Engineer: The target is a hydrogenase maturation protein from Desulfobulbales.

Target sequence: MKRKSLVCGIGNPMLKDDRAGIEVAERISRSSLPVDVEIIYGVGFEVNDKIMGYEDVIIIDAAKVGYPGGTITEVTIDDIFADHLLATSHAVTLGSTLKVGYDLFPEEMPPRLRILLIEAEDYFEFTRECSPSVEKAIGEVVDMIHSHFAEISVPA

Starting minibinder: MTQDESYMLGLKYVFEDMYDYISDTLAEAKAKGGSKSLIRKSEKLLDKLADAIDSYDKGELDLEDMKDLFKKIAKSFRKIIKQARRELN

The two are predicted to dock like this:
């Protein structure tokens, strides 16, 4: 049965810190949270296809824009286009995928969207292991996700 | 770069991603004996994607043009990936 909420991890499972979003999603899938989980290997239109129909979505992706590895940044779609570093990075593709979804298919797109970026330290090594800084950030993001759904699951 | 220019640049990258996806889909369809319909639709969409990317690179499109193209392309893209999943596993 489809839930109201989705946690979506983006990345490459075999490129070190580029798996950060996937690792977050995998940990959430093993939790007791009442959410669906999707893992996506790209930032194209498949992202829109997977998130449409949900009421509340959290997307986790890796960034490489020059912050210290493990830096966690929460951004809006508009933040991606306003930030020079993000606007000239891989994040602009994700930003445009999401923005065009809201512009053209507003009734299908989730009314609540959070985007969490984890700064990669190294994503060139072919390994499932993340850098220590990114591993710490993964744990922090998992905690943020648990807190998010604790707030939502407290009815009046 | 303006926010509209960044948005359009990102949409160009989305078209490139769609192009790569459909190119792989077409190669798989040919290798695994996909239907003529799947192959024909994939080839047509690759042509539309290439034309859209070329028009963007030549400065021929404004944002509304890009969004109009995206709407048509996304419709075809959704149909093709759904069909490919049925036919190719």
């Amino acid at each position: 049965m489809k839930r109201k909420s989705l946690v979506c991890g983006i990345g490459n499972p075999m490129l070190k810190d580029d798996r950060a979003g996937i690792e977050v999603a995998e940990r959430i899938s093993r939790s007791s949270l009442p959410v669906d989980v999707e893992i996506i290997y790209g930032v194209g239109f498949e992202v829109n296809d997977k998130i449409m129909g949900y009421e509340d979505v959290i997307i986790i992706d890796a960034a490489k824009v020059g912050y210290p590895g493990g830096t966690i940044t929460e951004v809006t779609i508009d933040d991606i286009f306003a930030d020079h570093l993000l606007a000239t990075s891989h994040a602009v593709t994700l930003g445009s995928t999401l923005k065009v979804g809201y512009d053209l298919f507003p009734e299908e797109m989730p009314p609540r969207l959070r985007i969490l970026l984890i700064e990669a330290e190294d994503y060139f090594e072919f390994t499932r292991e993340c850098s220590p800084s990114v591993e710490k950030a993964i744990g922090e993001v998992v905690d943020m996700i648990h807190s998010h759904f604790a707030e939502i699951s407290v009815p009046a | 770069m303006t926010q509209d220019e960044s948005y359009m640049l990102g949409l160009k990258y989305v078209f490139e991603d769609m192009y790569d996806y459909i190119s792989d889909t077409l190669a798989e369809a040919k290798a695994k004996g996909g239907s003529k319909s799947l192959i024909r639709k994939s080839e047509k969409l690759l042509d539309k994607l290439a034309d859209a990317i070329d028009s963007y690179d030549k400065g021929e499109l404004d944002l509304e043009d890009m969004k109009d193209l995206f709407k048509k392309i996304a419709k075809s893209f959704r149909k093709i990936i759904k069909q490919a999943r049925r036919e190719l596993n």

Analyst: Every structure and binding effect here is computed rather than measured.

Engineer: The first trial changes the binder's F to W at position 70, in helix 3, where it rests against target F45, V100 and L104. What happens?

Analyst: Predicted affinity falls sharply. W70 keeps only V100, and binder M18, A74 and R78 lose target F45. The larger ring probably crowds this patch.

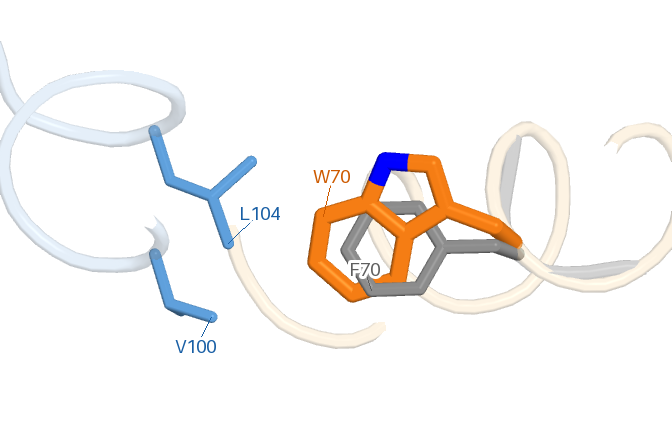
F to W at position 70 near target V100 and L104, with the old binder overlaid on the new pose; old side chain gray, new orange, target blue. Here and below, any dashes link polar atoms that lie close in one sampled model; the description keeps to bonds found in a majority of the models.

Engineer: What about Y to F at position 7, in helix 1? The tyrosine packs against target F81, S96, K99 and V100 and hydrogen-bonds to S96, D103 and the V100 backbone.

Analyst: It ranks far worse. F7 loses S96 and all the hydrogen bonds, suggesting that the hydroxyl helps seat this parent.

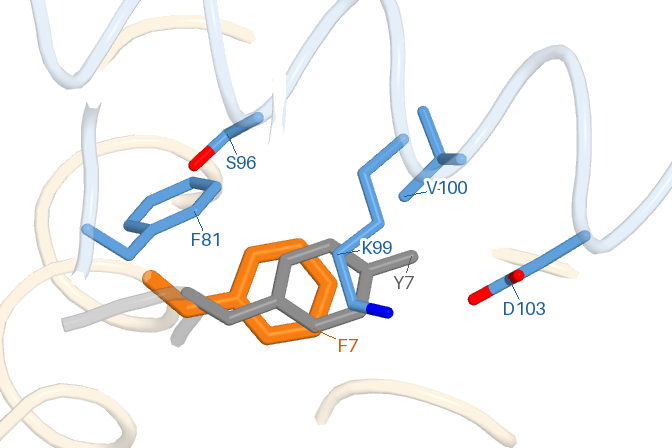
Y to F at position 7, with target F81, S96, K99, V100 and D103.

Engineer: Next come S to A at position 6 and A to L at position 74. The serine grazes target F81, A87, V92 and S96; the alanine touches target F45.

Analyst: The calculation strongly disfavors the pair and finds no reliable binding arrangement. Leucine may be too bulky beside F45, but neither substitution is isolated.

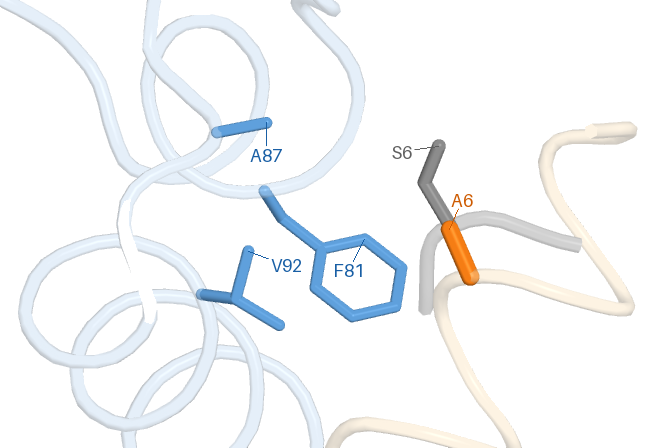
S to A at position 6, with target F81, A87 and V92.

Engineer: And S to L at position 6, with M to G at position 18? The serine makes those same light contacts, and the methionine lies against target F45.

Analyst: This ranks better and becomes the parent. L6 packs against target F81, A87 and V92. G18 hardly reaches F45, but binder V14, F15 and I73 now meet it. Leucine plausibly fills a hydrophobic patch while glycine makes room, though the credit cannot be divided.

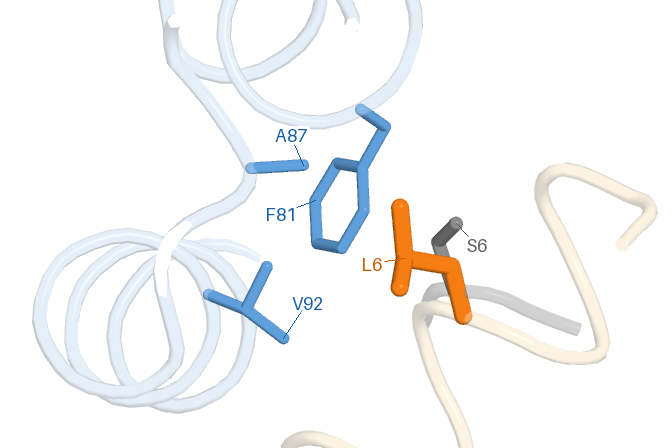
S to L at position 6, with target F81, A87 and V92.

Engineer: Suppose we combine L to F at position 6 with G to K at position 10. The leucine covers that patch, and the glycine skims target V92, T93 and S96.

Analyst: The design is predicted to bind much more weakly. F6 retains only F81, K10 meets target F81 and S96, and the binder shifts, breaking Y7's backbone hydrogen bond to S96. The combined bulk may prevent helix 1 from lying close.

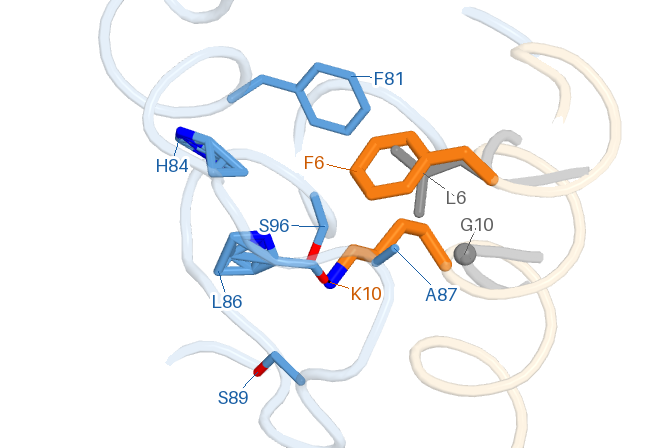
L to F at position 6 and G to K at position 10, with target F81, H84, L86, A87, S89 and S96 and the old binder overlaid on the new pose.

Engineer: How about Y to E at position 7 and K to E at position 67? The tyrosine hydrogen-bonds to target D103, among its other contacts; the lysine touches target V100 and forms a salt bridge with D103.

Analyst: Predicted affinity drops steeply, and the model cannot place the binder with confidence. Two new negative charges near D103 probably repel it, and the aromatic ring is gone too.

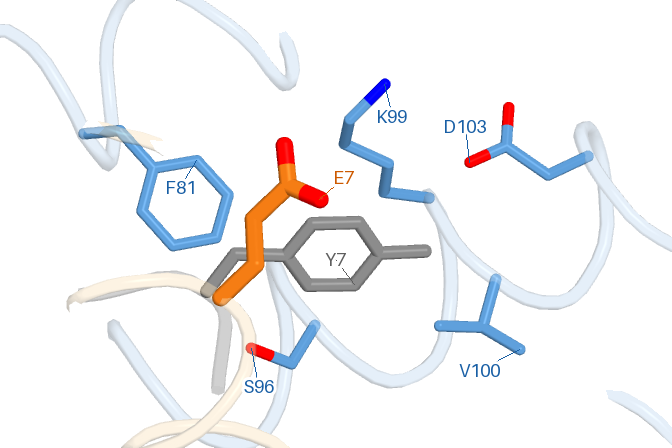
Y to E at position 7, with target F81, S96, K99, V100 and D103.

Engineer: Take Y to N at position 7 with K to L at position 71. The tyrosine has its usual contacts, and the lysine leans on target F105.

Analyst: The pair ranks far lower. L71 touches target L104 as well as F105, but N7 only brushes target F81, S96 and K99. Losing the ring is the likelier cause, although the two effects are mixed.

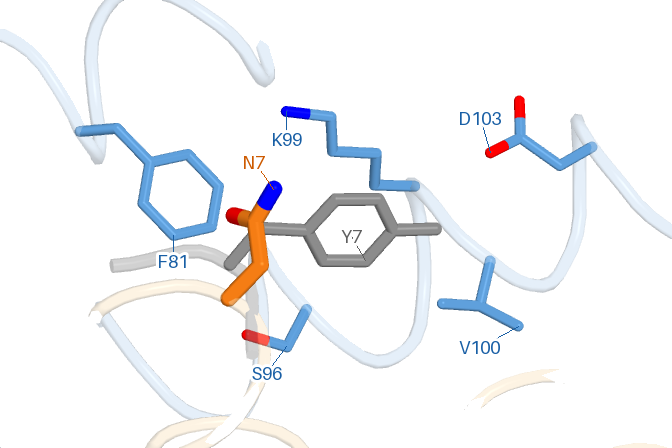
Y to N at position 7, with target F81, S96, K99, V100 and D103.

Engineer: What does F to Y at position 70 do? In this parent, the phenylalanine contacts target F45 and V100.

Analyst: Predicted affinity rises, so Y70 is carried forward. It keeps both contacts and adds a hydrogen bond to target N48, while binder L49 reaches F45. The hydroxyl appears to gain a polar partner without tryptophan's bulk.

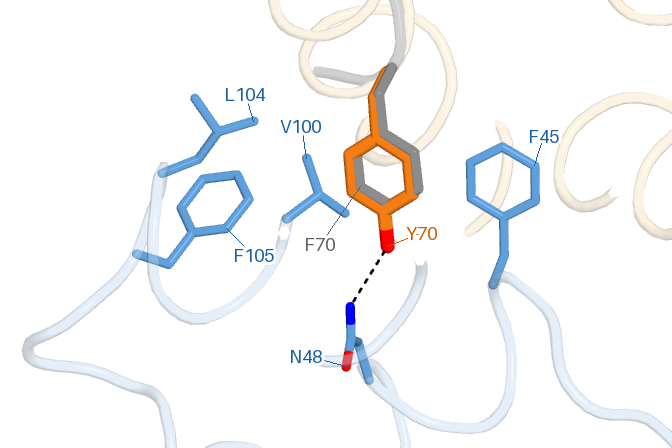
F to Y at position 70, with target F45, N48, V100, L104 and F105.

Engineer: Now Y to F at position 7 on this parent. The tyrosine still has its packing and its hydrogen bonds to target S96, V100 and D103.

Analyst: The ranking is essentially unchanged, and Y7 stays. This time F7 keeps all the packing and the backbone hydrogen bond to S96. The hydroxyl seems dispensable here, perhaps because the substitutions since adopted steady the interface.

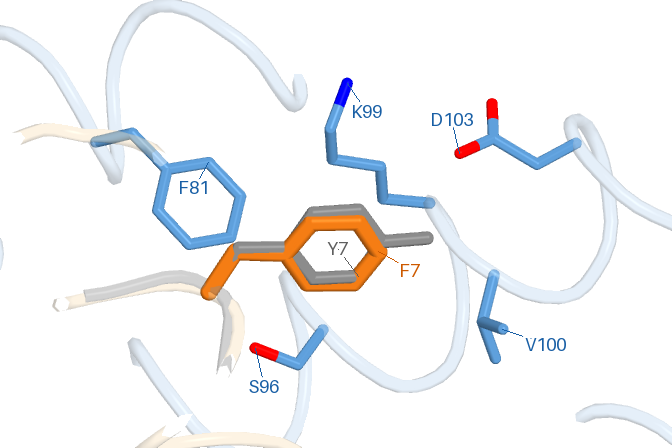
Y to F at position 7, with target F81, S96, K99, V100 and D103.

Engineer: And G to I at position 18, where the glycine scarcely touches target F45?

Analyst: That is heavily disfavored by the calculation. The binder sits differently, and I18 finds no consistent target contact. A branched side chain probably does not fit where the starting design's flexible methionine did.

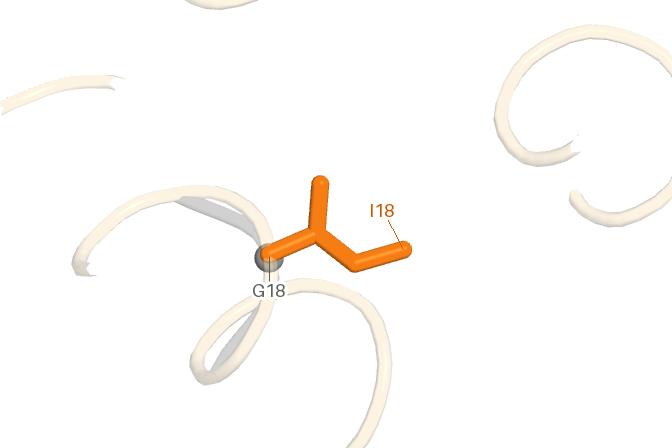
G to I at position 18, with the old binder overlaid on the new pose.

Engineer: What about V to I at position 14? The valine sits against target G44, F45 and T97.

Analyst: It is predicted to bind more weakly. I14 trades G44 for target S96, while binder Y7 loses its hold on S96 and L6 loses target V92. The extra carbon may nudge helix 1 out of place.

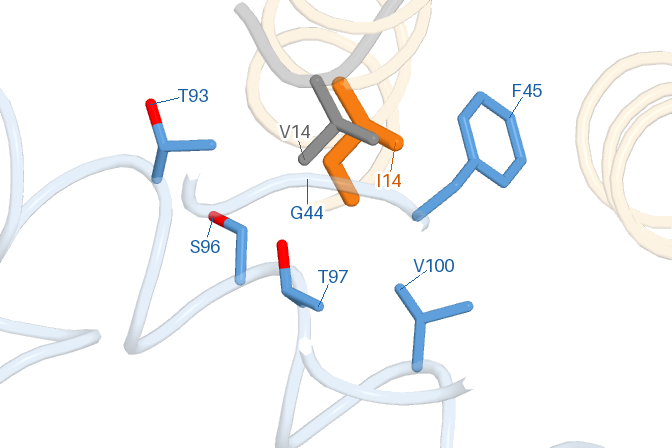
V to I at position 14, with target G44, F45, T93, S96, T97 and V100.

Engineer: Consider Y to N at position 13, where the ring lies on target S89 and T93.

Analyst: Predicted affinity holds about level, and the parent stays. N13 hydrogen-bonds to both residues, possibly offsetting the packing lost here and at binder L6 and Y7.

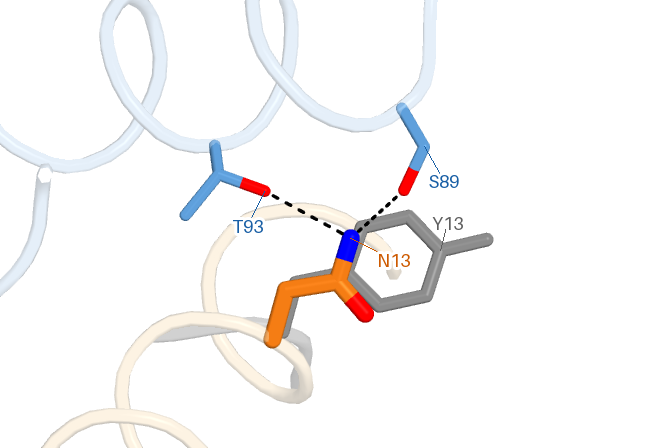
Y to N at position 13, with target S89 and T93.

Engineer: Then D to E at position 17 with Y to H at position 70? The aspartate hydrogen-bonds to the target's G44 backbone; the tyrosine touches target F45 and V100 and bonds to N48.

Analyst: They rank about even with the parent, which is kept. Both hydrogen bonds disappear and E17 approaches the like-charged target E46, while H70 packs against target F45, V100 and L104. Retaining a ring may help, but the contacts do not fully explain the tie.

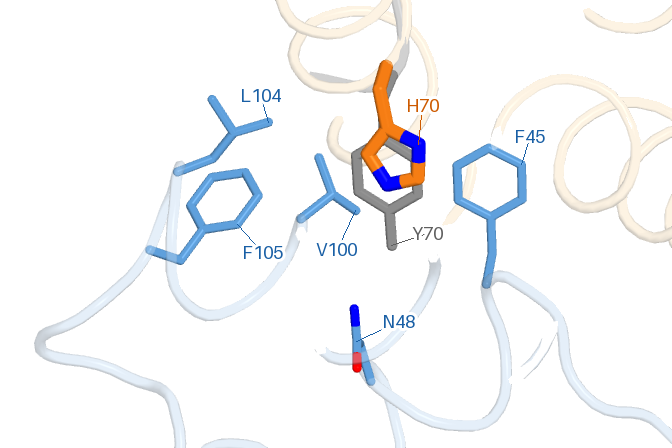
Y to H at position 70, with target F45, N48, V100, L104 and F105.

Engineer: How does I to L at position 73 fare? The isoleucine contacts target F45.

Analyst: The calculation has no real preference, so I73 remains. Leucine also touches F45, presumably offering a similar hydrophobic surface.

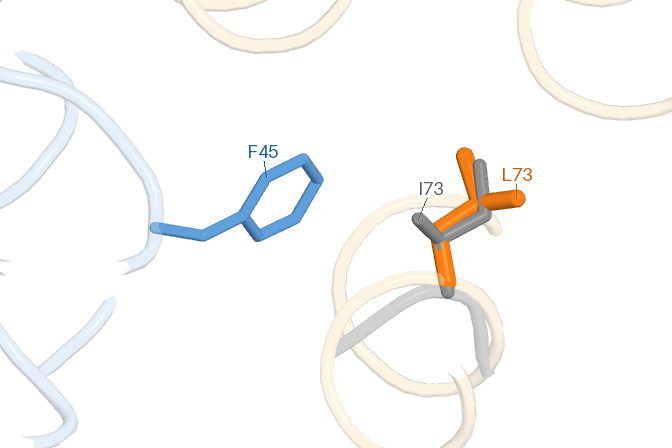
I to L at position 73, with target F45.

Engineer: Next, D to M at position 17 and Y to N at position 70. The aspartate bonds to target G44; the tyrosine bonds to target N48 and covers F45 and V100.

Analyst: This ranks much worse, with no dependable model of the complex. Histidine's pairing also gave up those hydrogen bonds, so the missing ring is a suspect, though M17 could contribute.

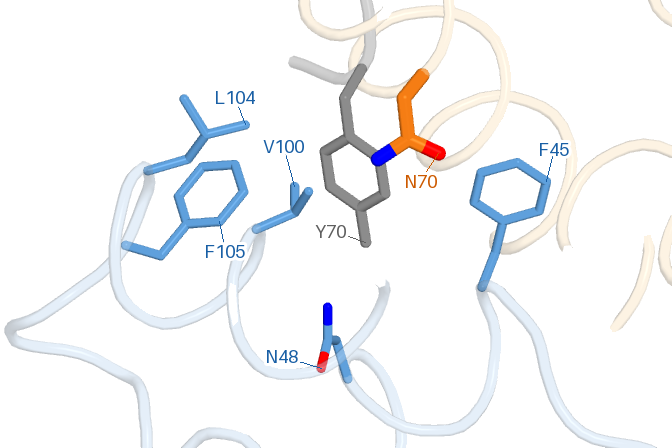
Y to N at position 70, with target F45, N48, V100, L104 and F105.

Engineer: What of L to Y at position 11 with G to E at position 18? The leucine packs against target S96 and V100, and the glycine just reaches target F45.

Analyst: Predicted affinity plunges, and the binder's placement becomes uncertain. Tyrosine might overfill its site, or glutamate might bring bulk and charge too near F45; either could be responsible.

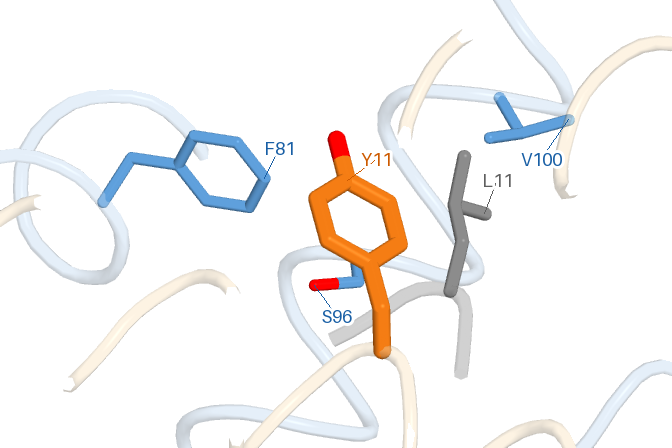
L to Y at position 11, with target F81, S96 and V100.

Engineer: And I to F at position 73, where the isoleucine borders target F45?

Analyst: It ranks much the same, and the parent stands. F73 also meets F45, so this position appears to accept several hydrophobic shapes.

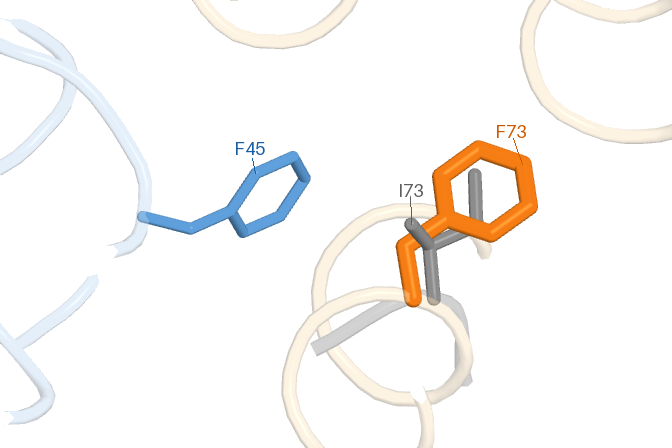
I to F at position 73, with target F45.

Engineer: Which design is best overall?

Analyst: The one with S to L at position 6, M to G at position 18 and F to Y at position 70. It ranks far higher than the start, with a confidently predicted interface.

Final sequence: MTQDELYMLGLKYVFEDGYDYISDTLAEAKAKGGSKSLIRKSEKLLDKLADAIDSYDKGELDLEDMKDLYKKIAKSFRKIIKQARRELN

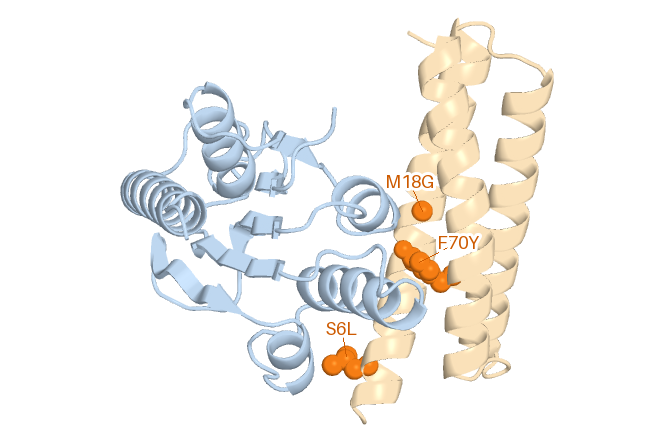
The final complex, with the target pale blue, the binder pale orange and the side chains that differ from the start as orange spheres.

Engineer: What does this target want from a binder?

Analyst: The predictions favor hydrophobic packing around target F45, supplied by binder V14, F15, L49, Y70, I73, A74 and F77. Position 70 suits a moderately sized ring, with tyrosine also reaching target N48, while position 73 accepts isoleucine, leucine or phenylalanine. Along target F81, V92, S96 and V100, the favored design has leucines at binder positions 6 and 11 and an aromatic ring at 7, with K67 pairing with target D103.

The predictions argue against tryptophan at 70 and isoleucine at 14 or 18. From paired substitutions, they more tentatively warn against losing the ring at 7 or 70, adding bulk at 10, 11 or 74, and placing negative charge near target D103.